Side-chain replacements in a nanobody directed at a Nitrospira response regulator

The binder covers a surface of a Nitrospira response regulator where helices flank the edge of a β-sheet, mixing nonpolar patches with charged side chains. It is a nanobody (VHH) of 114 residues, numbered sequentially along the chain, as is the target.

Target sequence: MSIPSVFVVDDDEVVRLNIGKKLSRLHCSVRAFESGEALMEFLRDYRDEPDVILVDYKMGGMNGVETLQAIRKFSSVPAIIFTAYEGRIDPQEIKEIGNCEVMIKTVDLHNLSHMVNGVMALRNLRKVDCWVDTGGLPT

Starting binder sequence: QVQLVESGGGLVQAGGSLRLSCAASGSIFSMLPMGWYRQAPGKQRELVAAIGYMGMTGYADSVKGRFTLSRDNAKNTVYLQMNSLKPEDTAVYYCNVLGSGNYWGQGTQVTVSS

This is the structural model for those sequences.
């Protein structure tokens, strides 16, 4: 099986659904979680890691950094922190998590496709045999 | 509103080196991942290297070990260092926001003679 697996963590239901739709159109298998706690419970119970975790920076319970720090106790799975603003992210914290990148959430949903395509293209280059930007998938 | 300008291409002998630059205007791309693509005559454009804002990189197998991508976020510029060039590297090289179909510039020609 070569379909990329992506876990999405965001406490905003609309954002979660829209990211999920975009990733599915890019032929990704998507599982969405409403919190860092929900993700941690799933990983503990099933031990089924994705190819990439996309996690919101600011969430009501565990934030994105705290969630990834907890994951790093048992996994080096690649991660991307989505943030609404760049001025609140300490680059040293991100580097200390390891195997982690940051993307700015845009103010409009149209730019989510650029972020999603960017994640998958970067991930696919590192894996070498997966979907790269197909360009032609219908919306 | 967004413009990407590629430079640094040229004619070089096999085994030589070139350094390409991609300068971006517009603030919305300052934290987006960027990629270098190439297109040889009669072939599809292909992604050869990509870099995230925090420096995470990926390379196509055909260029691994020979090409090195870096970025200067303060200058909104991405660099591709190409070493040990081969005739099959001959192409027009483009930069773009990774996964975007919309911001293609004129590109910069790289020609590697045998």
């Amino acid at each position: 099986m070569s379909i990329p697996s992506v876990f999405v963590v965001d406490d905003d239901e609309v954002v979660r659904l829209n990211i999920g739709k975009k990733l599915s159109r890019l032929h990704c298998s998507v599982r969405a979680f409403e919190s860092g706690e929900a993700l941690m419970e799933f990983l503990r119970d099933y031990r089924d890691e994705p190819d990439v975790i996309l996690v919101d920076y600011k969430m009501g319970g565990m934030n994105g950094v705290e969630t990834l720090q907890a994951i790093r106790k048992f996994s080096s799975v690649p991660a991307i922190i989505f943030t609404a603003y760049e001025g609140r992210i300490d680059p040293q914290e991100i580097k200390e998590i390891g195997n982690c990148e940051v993307m700015i959430k845009t103010v409009d949903l149209h730019n989510l496709s650029h972020m999603v395509n960017g994640v998958m293209a970067l991930r696919n280059l590192r894996k070498v045999d997966c979907w790269v930007d197909t360009g032609g998938l219908p919306t | 509103q967004v413009q990407l300008v590629e430079s640094g291409g040229g004619l070089v002998q096999a085994g030589g080196s070139l350094r390409l630059s991609c300068a971006a205007s517009g603030s919305i791309f300052s934290m987006l991942p960027m990629g270098w693509y190439r297109q040889a005559p009669g072939k599809q454009r292909e992604l050869v290297a990509a870099i995230g804002y925090m420096g995470m990189t990926g390379y196509a197998d055909s260029v691994k070990g020979r090409f090195t991508l870096s970025r200067d976020n303060a200058k909104n510029t991405v660099y591709l260092q190409m070493n040990s060039l081969k005739p099959e590297d001959t192409a027009v090289y483009y930069c773009n926001v990774l996964g975007s179909g919309n911001y293609w510039g004129q590109g910069t020609q790289v020609t590697v003679s045998s």

At the start, the binder's CDR2 lies against target strand residues E101 and V102, while CDR1 and CDR3 reach the helix running from H114 to L122. Each variant is compared with the template, the best design up to that point. Replaced residues belong to the binder, and the partners they contact belong to the target. All structures and outcomes here are computed predictions, and none has been measured in an assay.

A50Y/G99S alters a CDR2 alanine that grazes target L122 and L125 and a CDR3 glycine that grazes N117 and G118. The binder bearing this pair is predicted to engage the target less tightly than the template does. No reliable placement emerges, and the variant is dropped. Either larger side chain might crowd the helix.

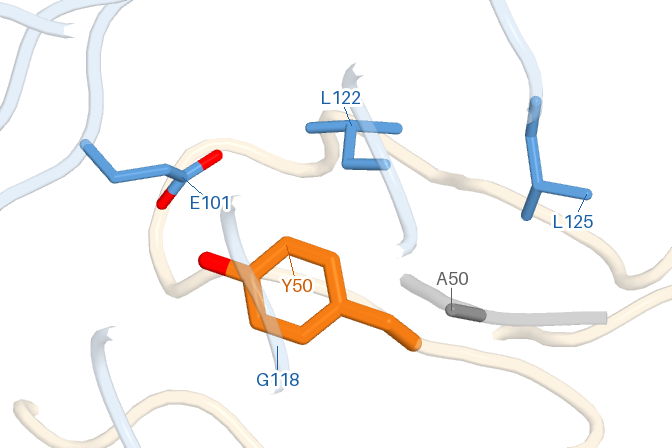
A50Y near target E101, G118, L122 and L125, with the old side chain gray, the new one orange and target residues blue. Dashes in these pictures mark polar contacts in a single prediction; the text follows the consensus of the predictions, so the two can differ.

Y53R replaces a CDR2 tyrosine whose backbone hydrogen-bonds to target E101. The predicted outcome for binding is an improvement. Arginine keeps that bond and adds a salt bridge to E86; elsewhere, binder I28 meets N111 and binder D61 pairs with K127. A positive charge probably suits this acidic neighborhood. Y53R enters the template.

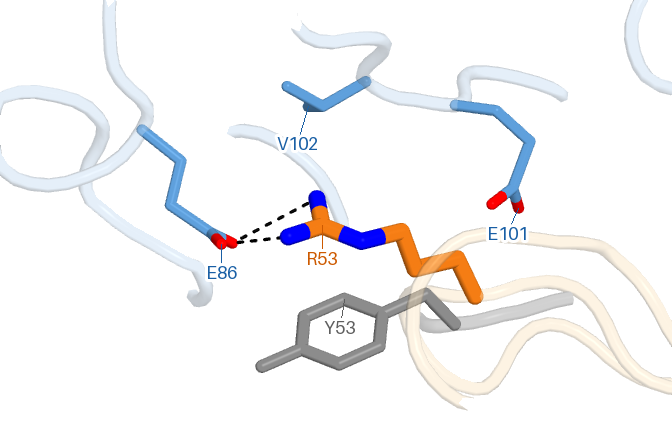
Y53R with target E86, E101 and V102.

L32M/P33L changes two CDR1 residues, a leucine resting on target H114 and a proline against M115 and G118. This variant is predicted to perform better than the template. M32 retains the H114 contact, and L33 extends the proline's footprint to E101, V119 and L122, although binder I28 leaves N111. Fuller coverage of the nonpolar helix face is a plausible reason, but neither replacement is tested alone. Both are carried forward.

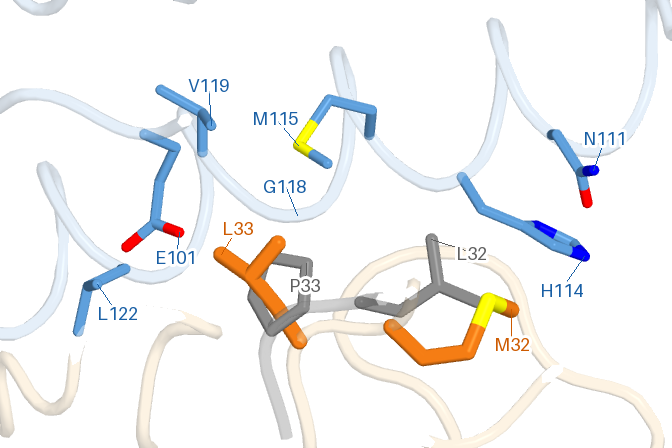
L32M/P33L with target E101, H114, M115, G118, V119 and L122.

G52Q/S100D replaces a CDR2 glycine lying lightly against target E101 and L122 and a CDR3 serine hydrogen-bonded to H114. The resulting binder is expected to engage the target far less tightly than the template does. Its position on the target is uncertain, and it is discarded. Glutamine may not fit the space beside E101, or aspartate may be a poor substitute for the serine hydroxyl.

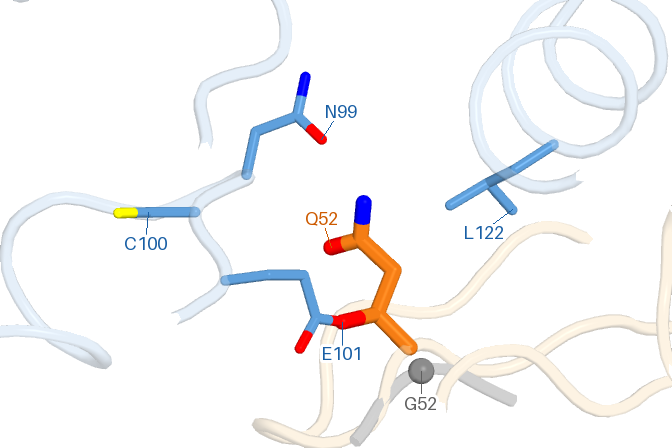
G52Q with target N99, C100, E101 and L122.

In L33F/G58A, the leucine contacts target E101, M115, G118, V119 and L122, and the CDR2 glycine skims L122, L125 and R126. The computed outcome for binding is essentially no change. F33 keeps the leucine's partners except M115, and A58 sits more firmly against those of the glycine. The binder shifts, with its M32 trading H114 for I80 and E101, its M31 gaining H114 and its M56 losing R126. Gains and losses apparently cancel, and the template stays.

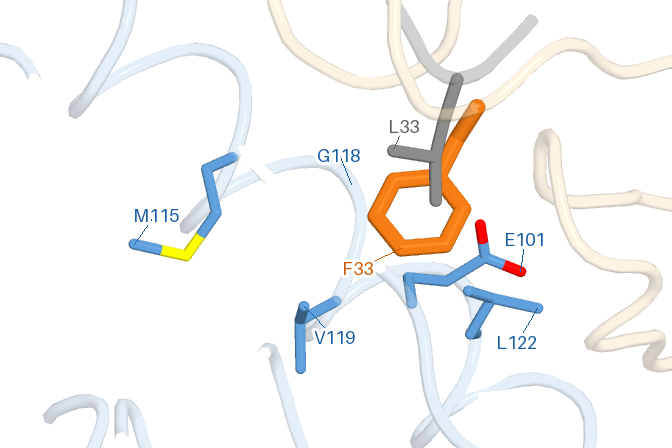
L33F with target E101, M115, G118, V119 and L122.

A50M/R53M revisits the alanine near target L122 and L125, along with the arginine that pairs with E86 and hydrogen-bonds to E101 and the V102 backbone. This variant is predicted to perform far worse than the template. It yields no dependable complex and is set aside. Methionine cannot reproduce the arginine's charge, and bulk at position 50 may also hurt, as suspected for A50Y.

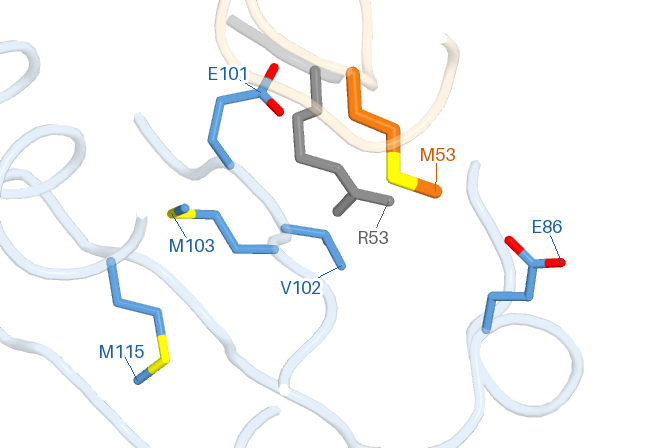
R53M with target E86, E101, V102, M103 and M115.

F29S/M54I replaces a CDR1 phenylalanine with no steady partner and a CDR2 methionine touching target P91 and I94. The binder bearing both is predicted to engage the target more tightly than the template does. S29 brushes D108 and N111, while I54 lies against I94, K95 and V102 and bonds to E101 through its backbone.

The binder shifts, so that its G55 backbone also bonds to E101, its M56 reaches P78 and its M32 moves from H114 to M115. Binder L33 loses L122, and R53 loses the E86 salt bridge, which is evidently not essential. A closer fit of CDR2 along the strand may explain the gain, though credit cannot be divided. Both replacements join the template.

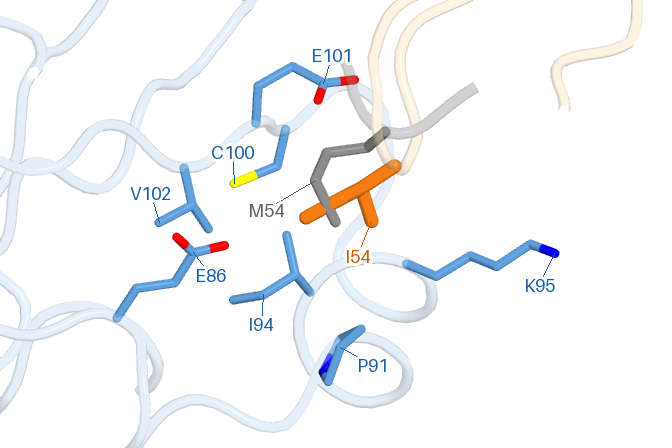
M54I with target P91, I94, K95, E101 and V102.

G99H/S100R acts on CDR3, where the glycine skims target H114, N117 and G118 and the serine rests on H114. The predicted outcome for binding is a large decline. The binder docks differently, with H99 grazing E86 and I104, and R100 forming a salt bridge to E86 and a backbone hydrogen bond to N111. The larger residues probably cannot fit the original arrangement, and the new salt bridge does not compensate. Neither is kept.

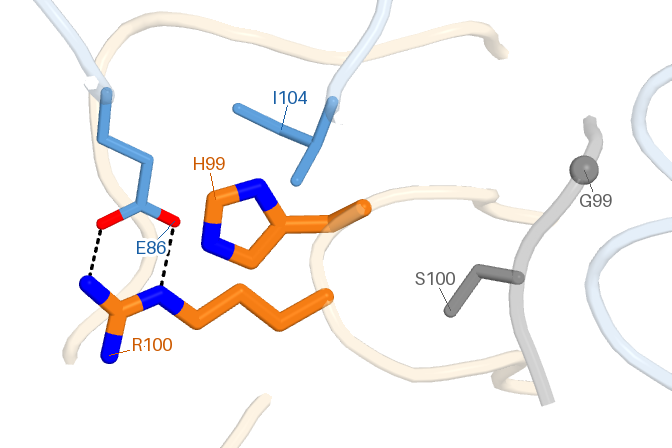
G99H/S100R with target E86 and I104, the old binder laid onto the new pose.

R53K replaces the arginine, whose remaining contact is a backbone hydrogen bond to target E101. The variant is expected to perform on par with the template. Lysine preserves both that bond and the positive charge, which probably makes the two interchangeable here. The template retains arginine.

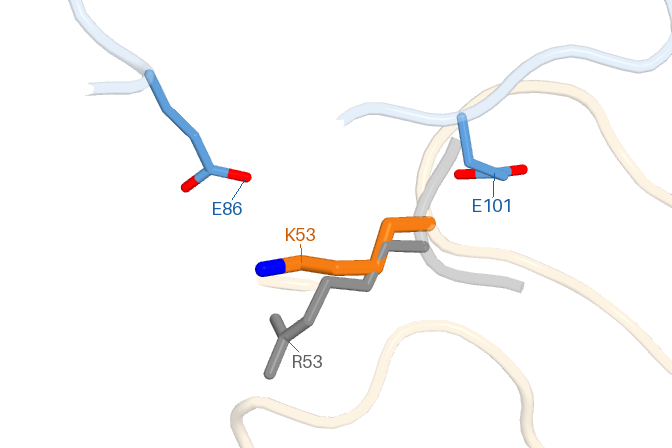
R53K with target E86 and E101.

I54N/S100E replaces the isoleucine that contacts target I94, K95, V102 and E101, and the serine beside H114. This binder is predicted to engage the target far less tightly than the template does. No trustworthy arrangement is found, and the pair is dropped. Asparagine brings a polar amide to a largely nonpolar patch, while glutamate again puts charge at position 100, so either could be responsible.

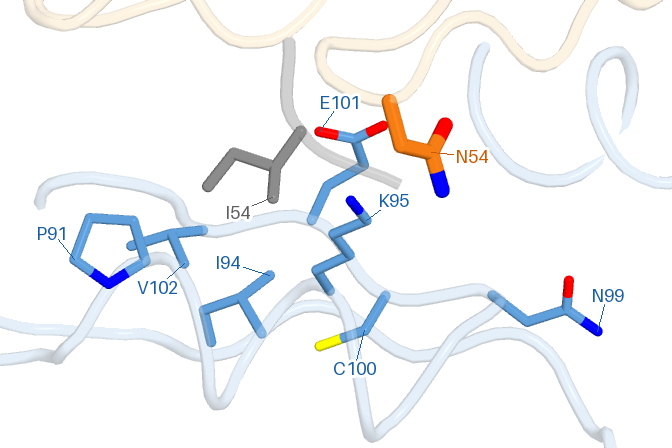
I54N with target P91, I94, K95, E101 and V102.

S30R/I54R changes a CDR1 serine that grazes target N111 and the same isoleucine, seated against I94, K95 and V102. The computed outcome for binding is a steep decline. The binder cannot be placed reliably, and the template stands. Arginine at position 54 would bring positive charge near K95 and the nonpolar patch, a plausible penalty, although R30 may contribute.

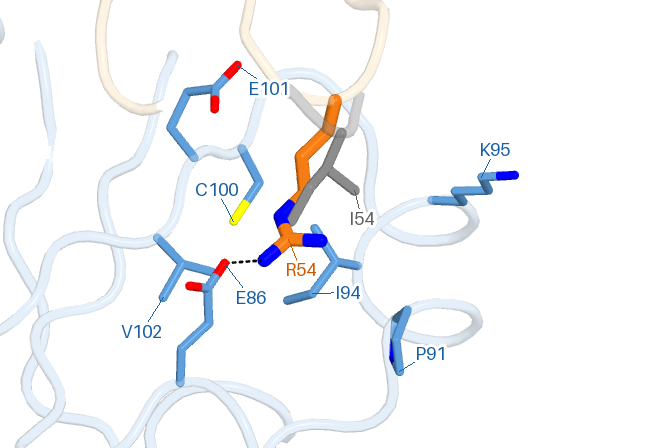
I54R with target E86, P91, I94, K95, E101 and V102.

R53Y/L98V restores tyrosine at the position whose backbone bonds to target E101 and shortens a CDR3 leucine lying on G118. This variant is predicted to perform far worse than the template. The binder adopts another orientation, in which Y53 keeps the backbone bond and touches P91 and V102, and V98 meets N111, H114 and M115. A cost from tyrosine agrees with the earlier Y53R result, but valine's shorter reach may matter too. The variant is discarded.

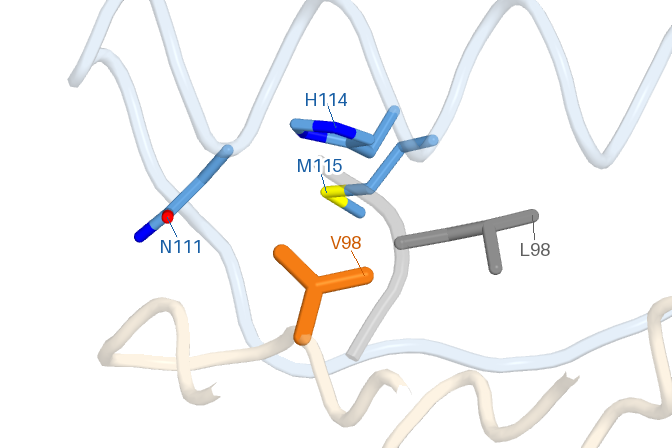
L98V with target N111, H114 and M115, the old binder laid onto the new pose.

T57Y/Y59K replaces a CDR2 threonine in light contact with target L122 and R126 and a tyrosine that brushes L125. The binder bearing them is expected to engage the target about as tightly as the template does. Y57 bonds to R126 through its backbone and touches T139, while K59 only skims L125 and D129. These peripheral contacts seem to add little overall, and the template is unchanged.

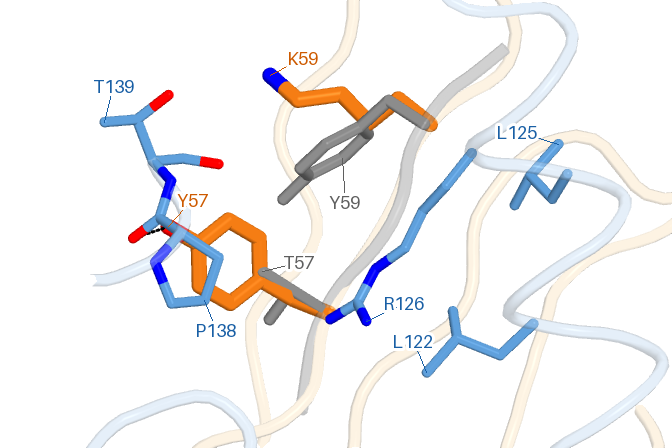
T57Y/Y59K with target L122, L125, R126, P138 and T139.

S30V/T57S changes the serine near target N111 and the threonine near L122 and R126. The predicted outcome for binding is an improvement. V30 rests on H114, and the S57 backbone hydrogen-bonds to R126. Binder S29 gains a hydrogen bond to N111, and binder G55 pairs backbone to backbone with target N99 and C100. Y57 also bonded to R126 without a net gain, so the valine contact or the strand pairing may matter more. Both replacements are adopted.

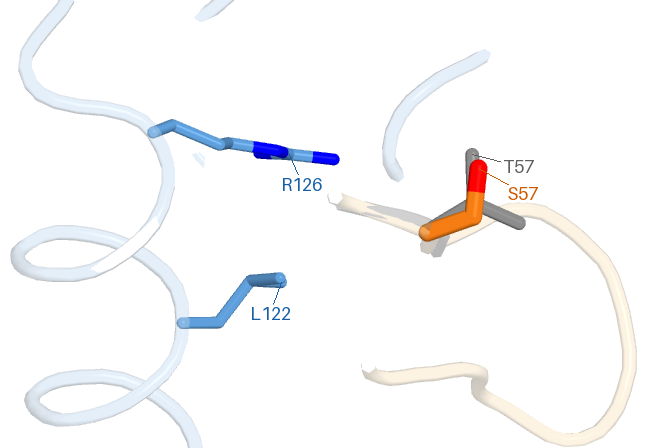
T57S with target L122 and R126.

R53H/M56A replaces the arginine, backbone-bonded to target E101, and a CDR2 methionine that spans P78, N99, C100, E101 and L122 and also bonds to E101 through its backbone. This variant is predicted to perform far worse than the template. H53 keeps its bond, but A56 merely grazes E101, L122 and R126. In CDR1, contacts with N111, H114 and I80 disappear as others form with V102 and E101. Losing the methionine's broad coverage is a likely cause, perhaps compounded by histidine's mostly neutral ring. The template is retained.

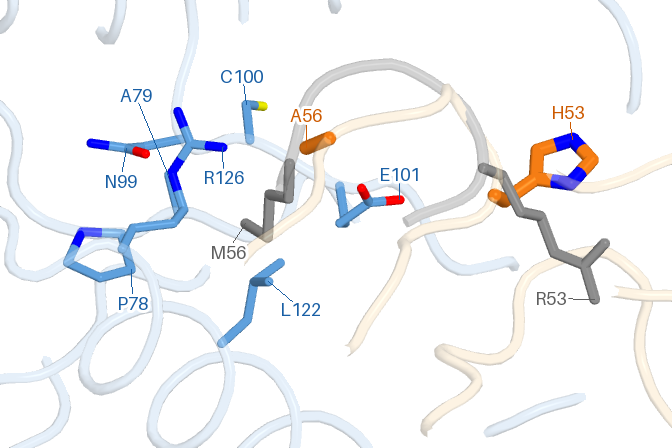
R53H/M56A with target P78, N99, C100, E101, L122 and R126.

L33I/V97A alters the leucine on target G118 and V119 and a CDR3 valine that brushes H114. This binder is predicted to engage the target far less tightly than the template does. The complex shifts, moving I33 to A121 and L125 and leaving A97 without a steady partner. Binder M32 trades M115 for M103 and G118, and the hydrogen bonds to target N111 and N99 are lost. Isoleucine's branching near the backbone, or the space left by alanine, may unseat the loops. Neither replacement is kept.

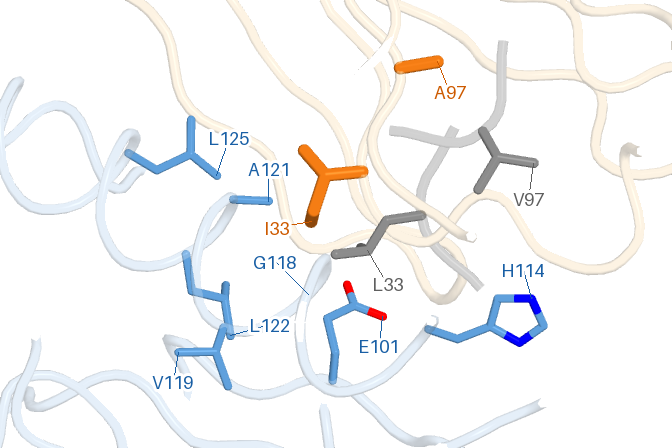
L33I/V97A with target H114, G118, V119, A121, L122 and L125.

The best design overall is F29S/S30V/L32M/P33L/Y53R/M54I/T57S. Its modelled interface is confident, and it is predicted to bind far better than the starting design.

Final binder sequence: QVQLVESGGGLVQAGGSLRLSCAASGSISVMMLMGWYRQAPGKQRELVAAIGRIGMSGYADSVKGRFTLSRDNAKNTVYLQMNSLKPEDTAVYYCNVLGSGNYWGQGTQVTVSS

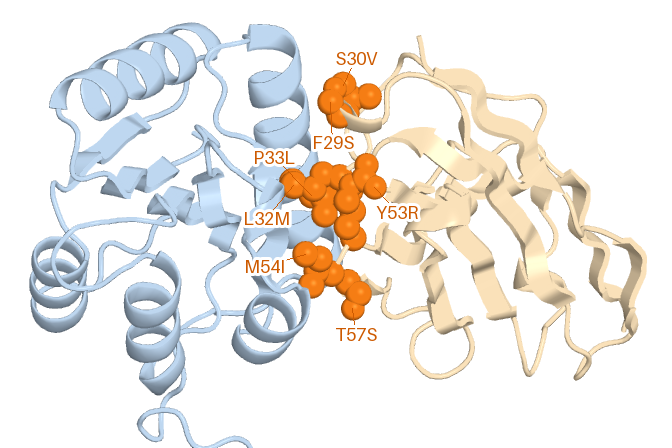
The final complex, with the target pale blue, the binder pale orange and side chains that differ from the start as orange spheres.

The predictions favor a CDR2 whose backbone at binder positions 53 to 56 hydrogen-bonds to target E101, with G55 paired to the target strand and S57 bonded to R126. They prefer arginine or lysine at binder position 53, a nonpolar residue such as isoleucine at 54 against I94, K95 and V102, and the long methionine at 56. On the helix, they favor nonpolar side chains: binder V30 on H114, M32 on M115, L33 on G118 and V119, L98 on G118, A121 and L122, and framework L47 on L125. A small polar residue at binder position 29 can bond to N111.

The predictions disfavor enlarging binder positions 50, 52 and 99, placing charge at 100, making 54 polar or charged, putting isoleucine at 33, and trimming 56, 97 or 98. Each of these cautions rests on paired replacements, so the share belonging to any single position remains an inference.